# Nanobody design against the Nocardioides NYN domain-containing protein

Target sequence: MVQTALLWDFDNVIVGKAHLRELASTLGALVDSGAPRIAAAHRHRYLAYRLLLSEHGFEVLSGGRRASGADRELLKRGRHLLGLGTRRFVVASNDGRFSALAPPGELQVVTMDPRQVSRRLARAAIDVRVLHIPNVGNRPEG

Starting nanobody, numbered sequentially along the chain: EVQLVESGGGVVQPGGSLRLSCVASRISIRDVNMAWYRQTPGNQRDWLATIKINGNIYYADSVKGRFTVSRDNAKNTVYLQMNSLRPEDTALYYCRDNIDGYWGQGTLVTVSS

Predicted starting complex, target first:
């Protein structure tokens, strides 16, 4: 059994407020109930949504006010989890920075629009999956 | 332009074997990560296995030990060897270029007792 964690780049893979609970629920269903679920967001969205995300089992990290702060916190936590034995990550992001977890991590990338996944991230991933959220249109894979 | 064509699907009994092929045109499979997925009616496509550009191969837990991915770069073809097939392996099987996002049209595998 491969130890898996969910990393959610909240600023990058996001939907309108009315659909956010469904996105959180859909992402959470991609990992076992005991698997770590980590989200990170810019300080503004952290403050606005940390409780909602916590209700869905996410540990929420603040990226502060810097544009790359959330990514940095998620990567730091991802590297920590690798040291604890996690080998597979479900990564909700299009951002190529997350390629840094592979190797040794095995990345399953989850996105709302596969055309936006960076080529660097796609090369690092073992799987690229498009999310389908009811009542929120996804772009079809070509 | 780009085409991925799966073949080799069919009807087999439980415990049987099948070998699926995916022939690519207008891309070189050595330059992309190639993957296999399957789909049952009413469900999302499930990832099964990936062979990366560097040749490293990864499997979903549900098929590890029973399915084997290989490729032949000269024939521009990726294979999925499926052994010890079970009724729950019944699905439409797709190959995919996971870098560029191209899908094949699928080949049907039916495992029926």
């Amino acid at each position: 059994m491969v130890q898996t964690a969910l990393l959610w780049d909240f600023d990058n893979v996001i939907v309108g407020k009315a659909h956010l609970r469904e996105l959180a629920s859909t992402l959470g269903a991609l990992v076992d109930s005991g698997a770590p679920r980590i989200a990170a967001a810019h300080r503004h969205r952290y403050l606005a949504y940390r409780l909602l995300l916590s209700e869905h089992g996410f540990e929420v990290l603040s990226g502060g006010r810097r544009a790359s702060g959330a990514d940095r916190e998620l990567l730091k936590r991802g590297r920590h989890l690798l040291g604890l034995g996690t080998r597979r990550f479900v990564v909700a992001s299009n951002d190529g920075r997350f390629s840094a977890l592979a190797p040794p991590g095995e990345l399953q990338v989850v996105t709302m629009d596969p055309r936006q996944v960076s080529r660097r991230l796609a090369r690092a991933a073992i799987d690229v999956r498009v999310l389908h959220i009811p009542n929120v249109g996804n772009r079809p894979e070509g | 332009e780009v085409q991925l064509v799966e073949s080799g699907g069919g009807v087999v009994q439980p415990g049987g074997s099948l070998r699926l092929s995916c022939v690519a045109s207008r891309i070189s499979i050595r330059d992309v990560n190639m993957a296999w997925y399957r789909q049952t009616p009413g469900n999302q496509r499930d990832w099964l296995a990936t062979i990366k550009i560097n040749g490293n191969i990864y499997y979903a837990d549900s098929v590890k030990g029973r399915f084997t991915v290989s490729r032949d770069n000269a024939k521009n073809t990726v294979y999925l060897q499926m052994n010890s097939l079970r009724p729950e392996d019944t699905a439409l099987y797709y190959c995919r270029d996971n870098i560029d996002g191209y899908w094949g049209q699928g080949t049907l595998v039916t495992v029926s007792s």

All structures and outcomes here are predictions from a model, and none has been measured in an experiment.

## CDR1 and CDR3 at the target helix

The first design carries N33H/I99G and ranks far worse than the starting nanobody. In the starting complex, binder N33 in CDR1 hydrogen-bonds to the backbone of target A122, R123 and A125, where a helix gives way to a loop. Binder I99 in CDR3 rests against target A122 and R123. The mutant cannot be placed reliably on the target. Histidine may fit the backbone site poorly, and glycine removes a packing side chain, but their effects cannot be separated here.

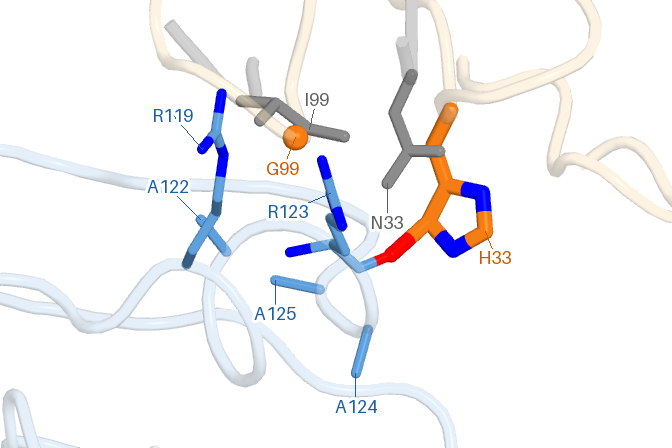
Binder N33H/I99G beside target R119 and A122 to A125, with old side chains in gray, new ones in orange and target residues in blue. The close-ups each come from a single predicted structure, whose polar contacts are dashed; the text goes by what most predictions agree on, which may be fewer bonds.

## CDR2 and the base of CDR3

Y59Q, in CDR2, leaves predicted binding about the same. Tyrosine and glutamine both only graze target R88, which suggests that the ring contributes little to this interface. The starting nanobody remains the current lead.

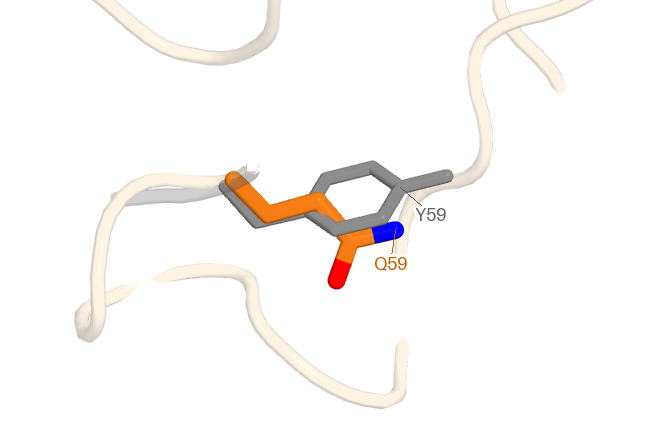
Binder Y59Q, with no target residue near enough to be drawn.

The calculation disfavors R96P. Binder R96, at the base of CDR3, hydrogen-bonds to the backbone of V128 in a target strand, whereas proline keeps no stable contact. Binder Y37 gains a bond to that backbone, but binder I99 loses its packing against target A122. Proline cannot donate a hydrogen bond, and its rigid ring may also shift the loop.

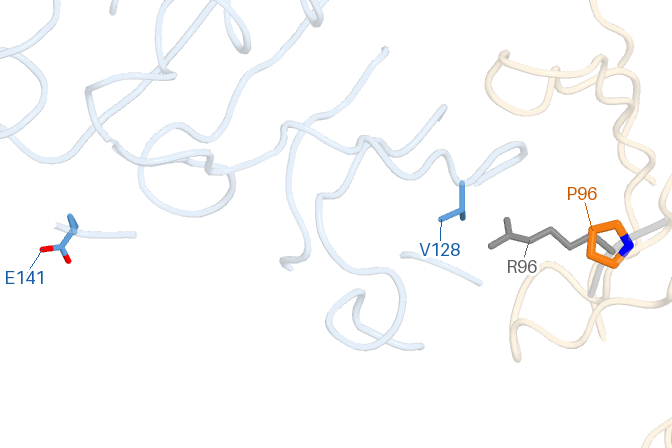
Binder R96P with target V128 and E141.

T50S, in CDR2, is predicted to weaken binding. Both threonine and serine hydrogen-bond to the backbone of target I126 and pack against that residue, so the contacts do not explain the loss. Threonine's extra methyl group may improve the fit or help hold the hydroxyl in position.

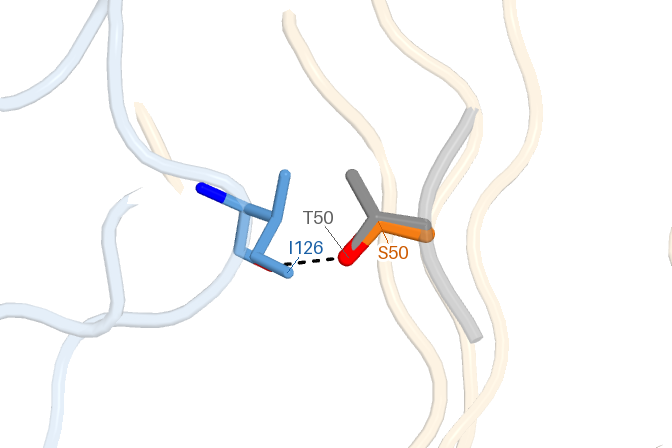
Binder T50S next to target I126.

I53V/N56D/R96K ranks better than the starting nanobody and becomes the current lead. Binder I53 packs against target R123, which the shorter valine only brushes. Binder position 56 has no lasting contact as either asparagine or aspartate, and K96 keeps the hydrogen bond to the backbone of target V128. No new contact accounts for the gain, and none of the mutations can be credited alone.

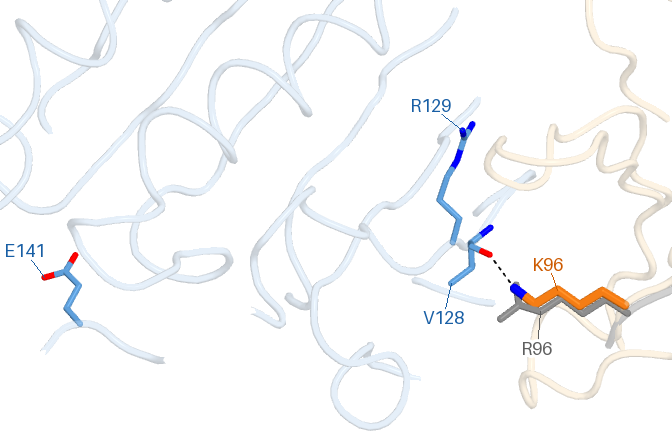
Binder R96K with target V128, R129 and E141.

## CDR2 and CDR3 along the target's strands, loop and helix

Added to the current lead, Y58N/Y59D/N98V is disfavored by the calculation. Binder Y58 lies against target E106 and I126, and asparagine keeps those contacts while adding a hydrogen bond to E106. Binder V98 packs against target D127 and V128, which N98 only skims. However, the backbone hydrogen bond that binder Y59 makes to target R88 in the current lead fades to a marginal contact with aspartate. That loss, or the removal of the aromatic rings, may outweigh the added contacts.

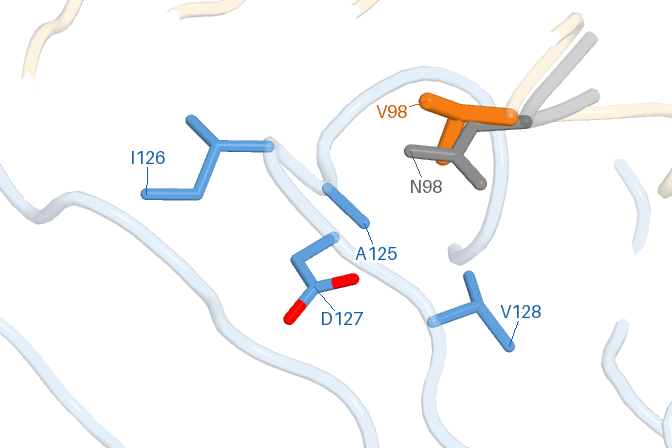
Binder N98V with target A125, I126, D127 and V128.

Y58L/Y59H/K96R is predicted to weaken binding greatly. In the current lead, these positions supply the packing against target E106 and I126 and the hydrogen bonds to target R88 and V128. The model finds no dependable arrangement for the mutant complex, so it is unclear which interaction gives way.

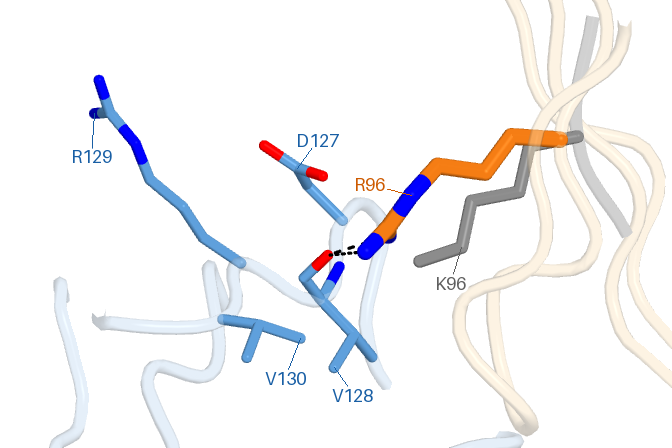
Binder K96R with target D127, V128, R129 and V130.

D100N, in CDR3, is predicted to strengthen binding and joins the current lead. Binder D100 forms a salt bridge with R119 on the target helix, and asparagine replaces it with a neutral hydrogen bond. One possible reason for the gain is that the amide keeps a polar contact while costing less to withdraw from water. An opposite charge is not always the best partner for an arginine.

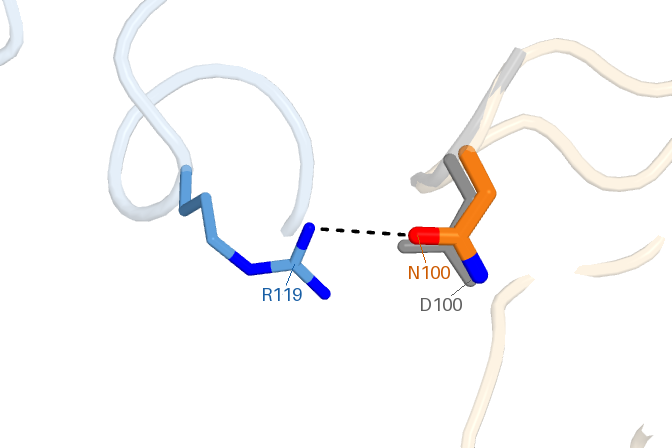
Binder D100N beside target R119.

On its own, K96R ranks about level with the current lead, and lysine is kept. Either side chain is long, positive and able to donate a hydrogen bond, and both residues bond to the backbone of target V128. This suggests that the earlier gain from I53V/N56D/R96K and the loss from Y58L/Y59H/K96R owe more to their CDR2 mutations than to position 96.

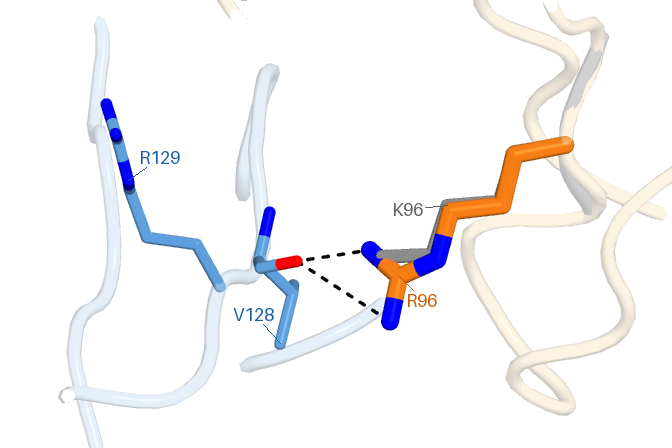
Binder K96R with target V128 and R129.

The calculation strongly disfavors Y58R/Y59E/K96R. Binder R58 retains the packing against target E106 and I126 and adds a salt bridge to E106, while binder R96 still bonds to the backbone of target V128. The losses center on target R88: binder E59 no longer holds the hydrogen bond to it, and binder framework residue W47 stops packing against it. Since K96R alone is neutral, the CDR2 pair is the likely cause, and the new salt bridge does not compensate.

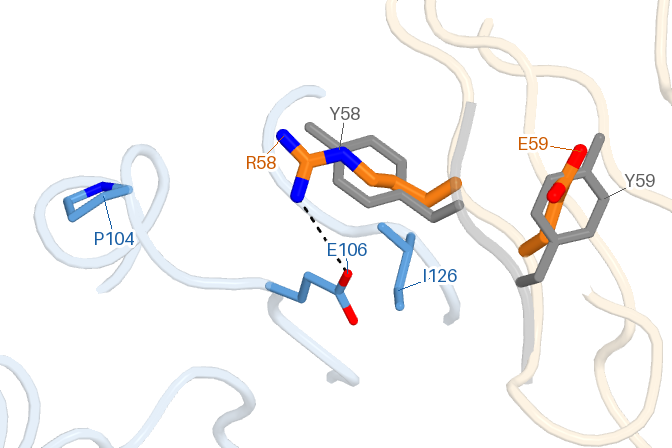
Binder Y58R/Y59E with target P104, E106 and I126.

## CDR1 and the backbone at the helix end

N33F ranks far worse than the current lead. Binder N33 hydrogen-bonds to the backbone of target A122, R123 and A125, and with phenylalanine there the model gives no trustworthy complex. The ring is much larger than the amide and has no hydrogen-bond donor, so both crowding and lost bonds are plausible causes.

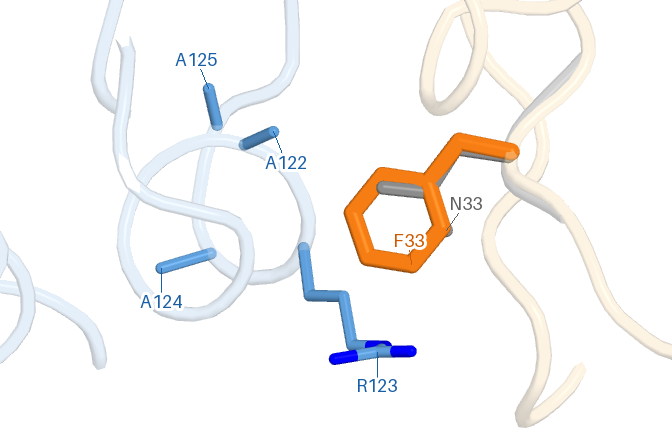
Binder N33F laid onto the earlier design's pose, with target A122 to A125.

N33W/K52W/K96M is strongly disfavored as well. The original binder residues all bond to target backbone: N33 around the helix end, K52 at A124 and K96 at V128. Their replacements are largely nonpolar, and the mutant's position on the target is uncertain. The change at 33 might be enough, given N33F, but the design does not isolate it.

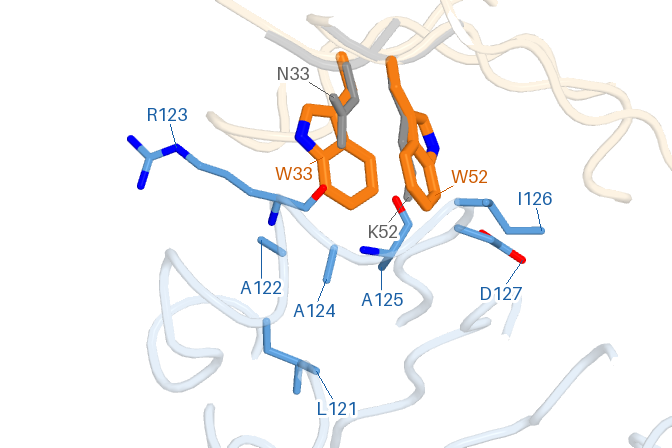
Binder N33W/K52W laid onto the earlier design's pose, with target L121 to D127.

With N33L, binding is predicted to weaken sharply, and again no reliable complex emerges. Leucine is close to asparagine in size and branching, but its side chain cannot hydrogen-bond to the backbone of target A122, R123 and A125. This points to a need for the polar amide, beyond simply avoiding bulk.

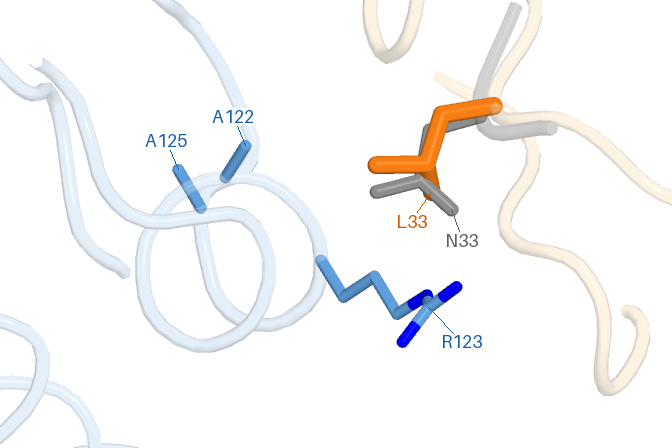
Binder N33L with target A122, R123 and A125.

N33D/K96R ranks far below the current lead. Binder D33 only grazes target A122, R123 and A125, and R96 is left with a faint contact to target V128 in place of a hydrogen bond. Binder K52 shifts its bonding from the backbone of target A124 to that of R123 and A125, and binder I99 comes away from target A122. Because K96R alone is tolerated, N33D is the probable cause. Aspartate has asparagine's shape but lacks its donor group, and its charge would be poorly matched to the carbonyl oxygens at a helix end.

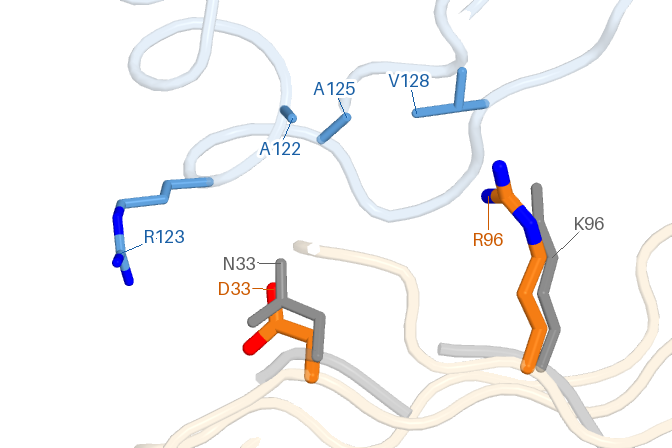
Binder N33D/K96R with target A122, R123, A125 and V128.

N33T/Y58P is heavily disfavored by the calculation, which cannot settle on a bound arrangement. Threonine is polar but may be too short to reproduce the bonds from binder N33 to the target backbone. Proline removes the ring that lies against target E106 and I126 and may distort CDR2. Either mutation could be responsible.

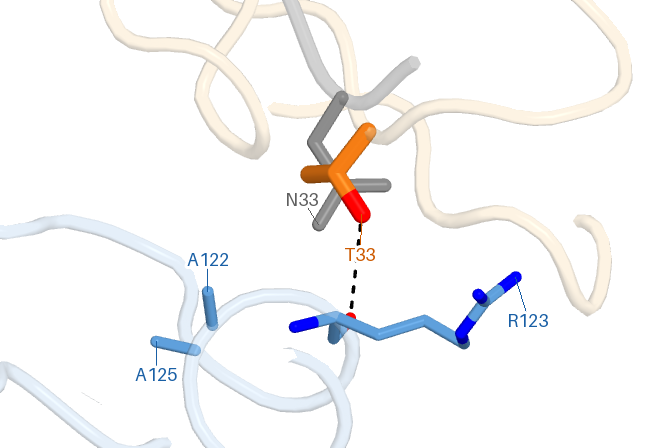
Binder N33T with target A122, R123 and A125.

## CDR2 and CDR3 at the interface rim

I57T/G101L is favored by the calculation and becomes the current lead. Binder position 57 makes no persistent contact before or after. Binder G101 has none either, but leucine reaches target P114 and V128 and packs against both. Covering this nonpolar patch is a plausible source of the gain, although an indirect effect of I57T cannot be excluded.

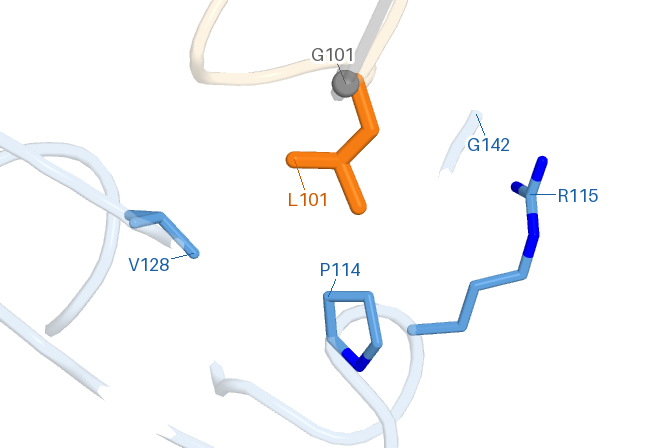
Binder G101L with target P114, R115, V128 and G142.

## The whole interface

The best design overall carries I53V/N56D/I57T/R96K/D100N/G101L. It ranks far better than the starting nanobody, and its interface is predicted with confidence.

Its sequence: EVQLVESGGGVVQPGGSLRLSCVASRISIRDVNMAWYRQTPGNQRDWLATIKVNGDTYYADSVKGRFTVSRDNAKNTVYLQMNSLRPEDTALYYCKDNINLYWGQGTLVTVSS

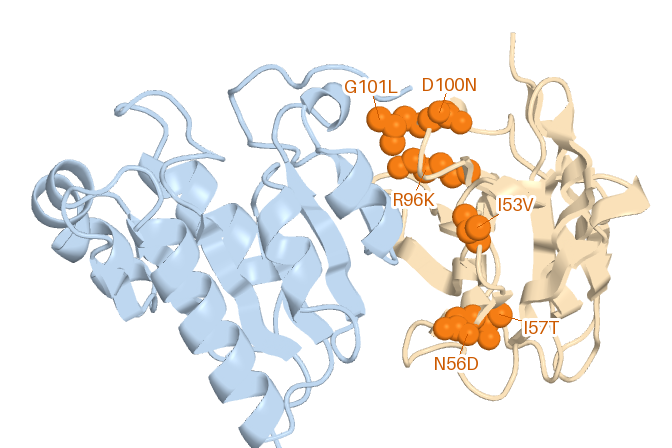
The whole final complex, with the target in pale blue, the binder in pale orange and side chains that differ from the start as orange spheres.

The predictions favor a binder that hydrogen-bonds to the target backbone between A122 and V128. The clearest preference is for asparagine at binder 33, a compact, neutral donor, since every design that replaces it ranks far worse. Threonine is preferred to serine at binder 50, against target I126, and either lysine or arginine serves at binder 96, against target V128. Binder K52 bonds to target A124, while framework residues Y37 and W47 together cover target R88, I126 and D127, though none of these positions is tested alone.

Around this core, the favored designs keep binder Y58 against target E106 and I126, the backbone bond from binder 59 to target R88, and binder I99 against the helix. The calculation prefers asparagine to aspartate at binder 100, opposite target R119, and appears to welcome leucine at binder 101, over target P114 and V128. It argues against nonpolar, bulky or acidic residues at binder 33, proline at 96, and replacing Y58 and Y59 together, even when that adds a hydrogen bond or salt bridge.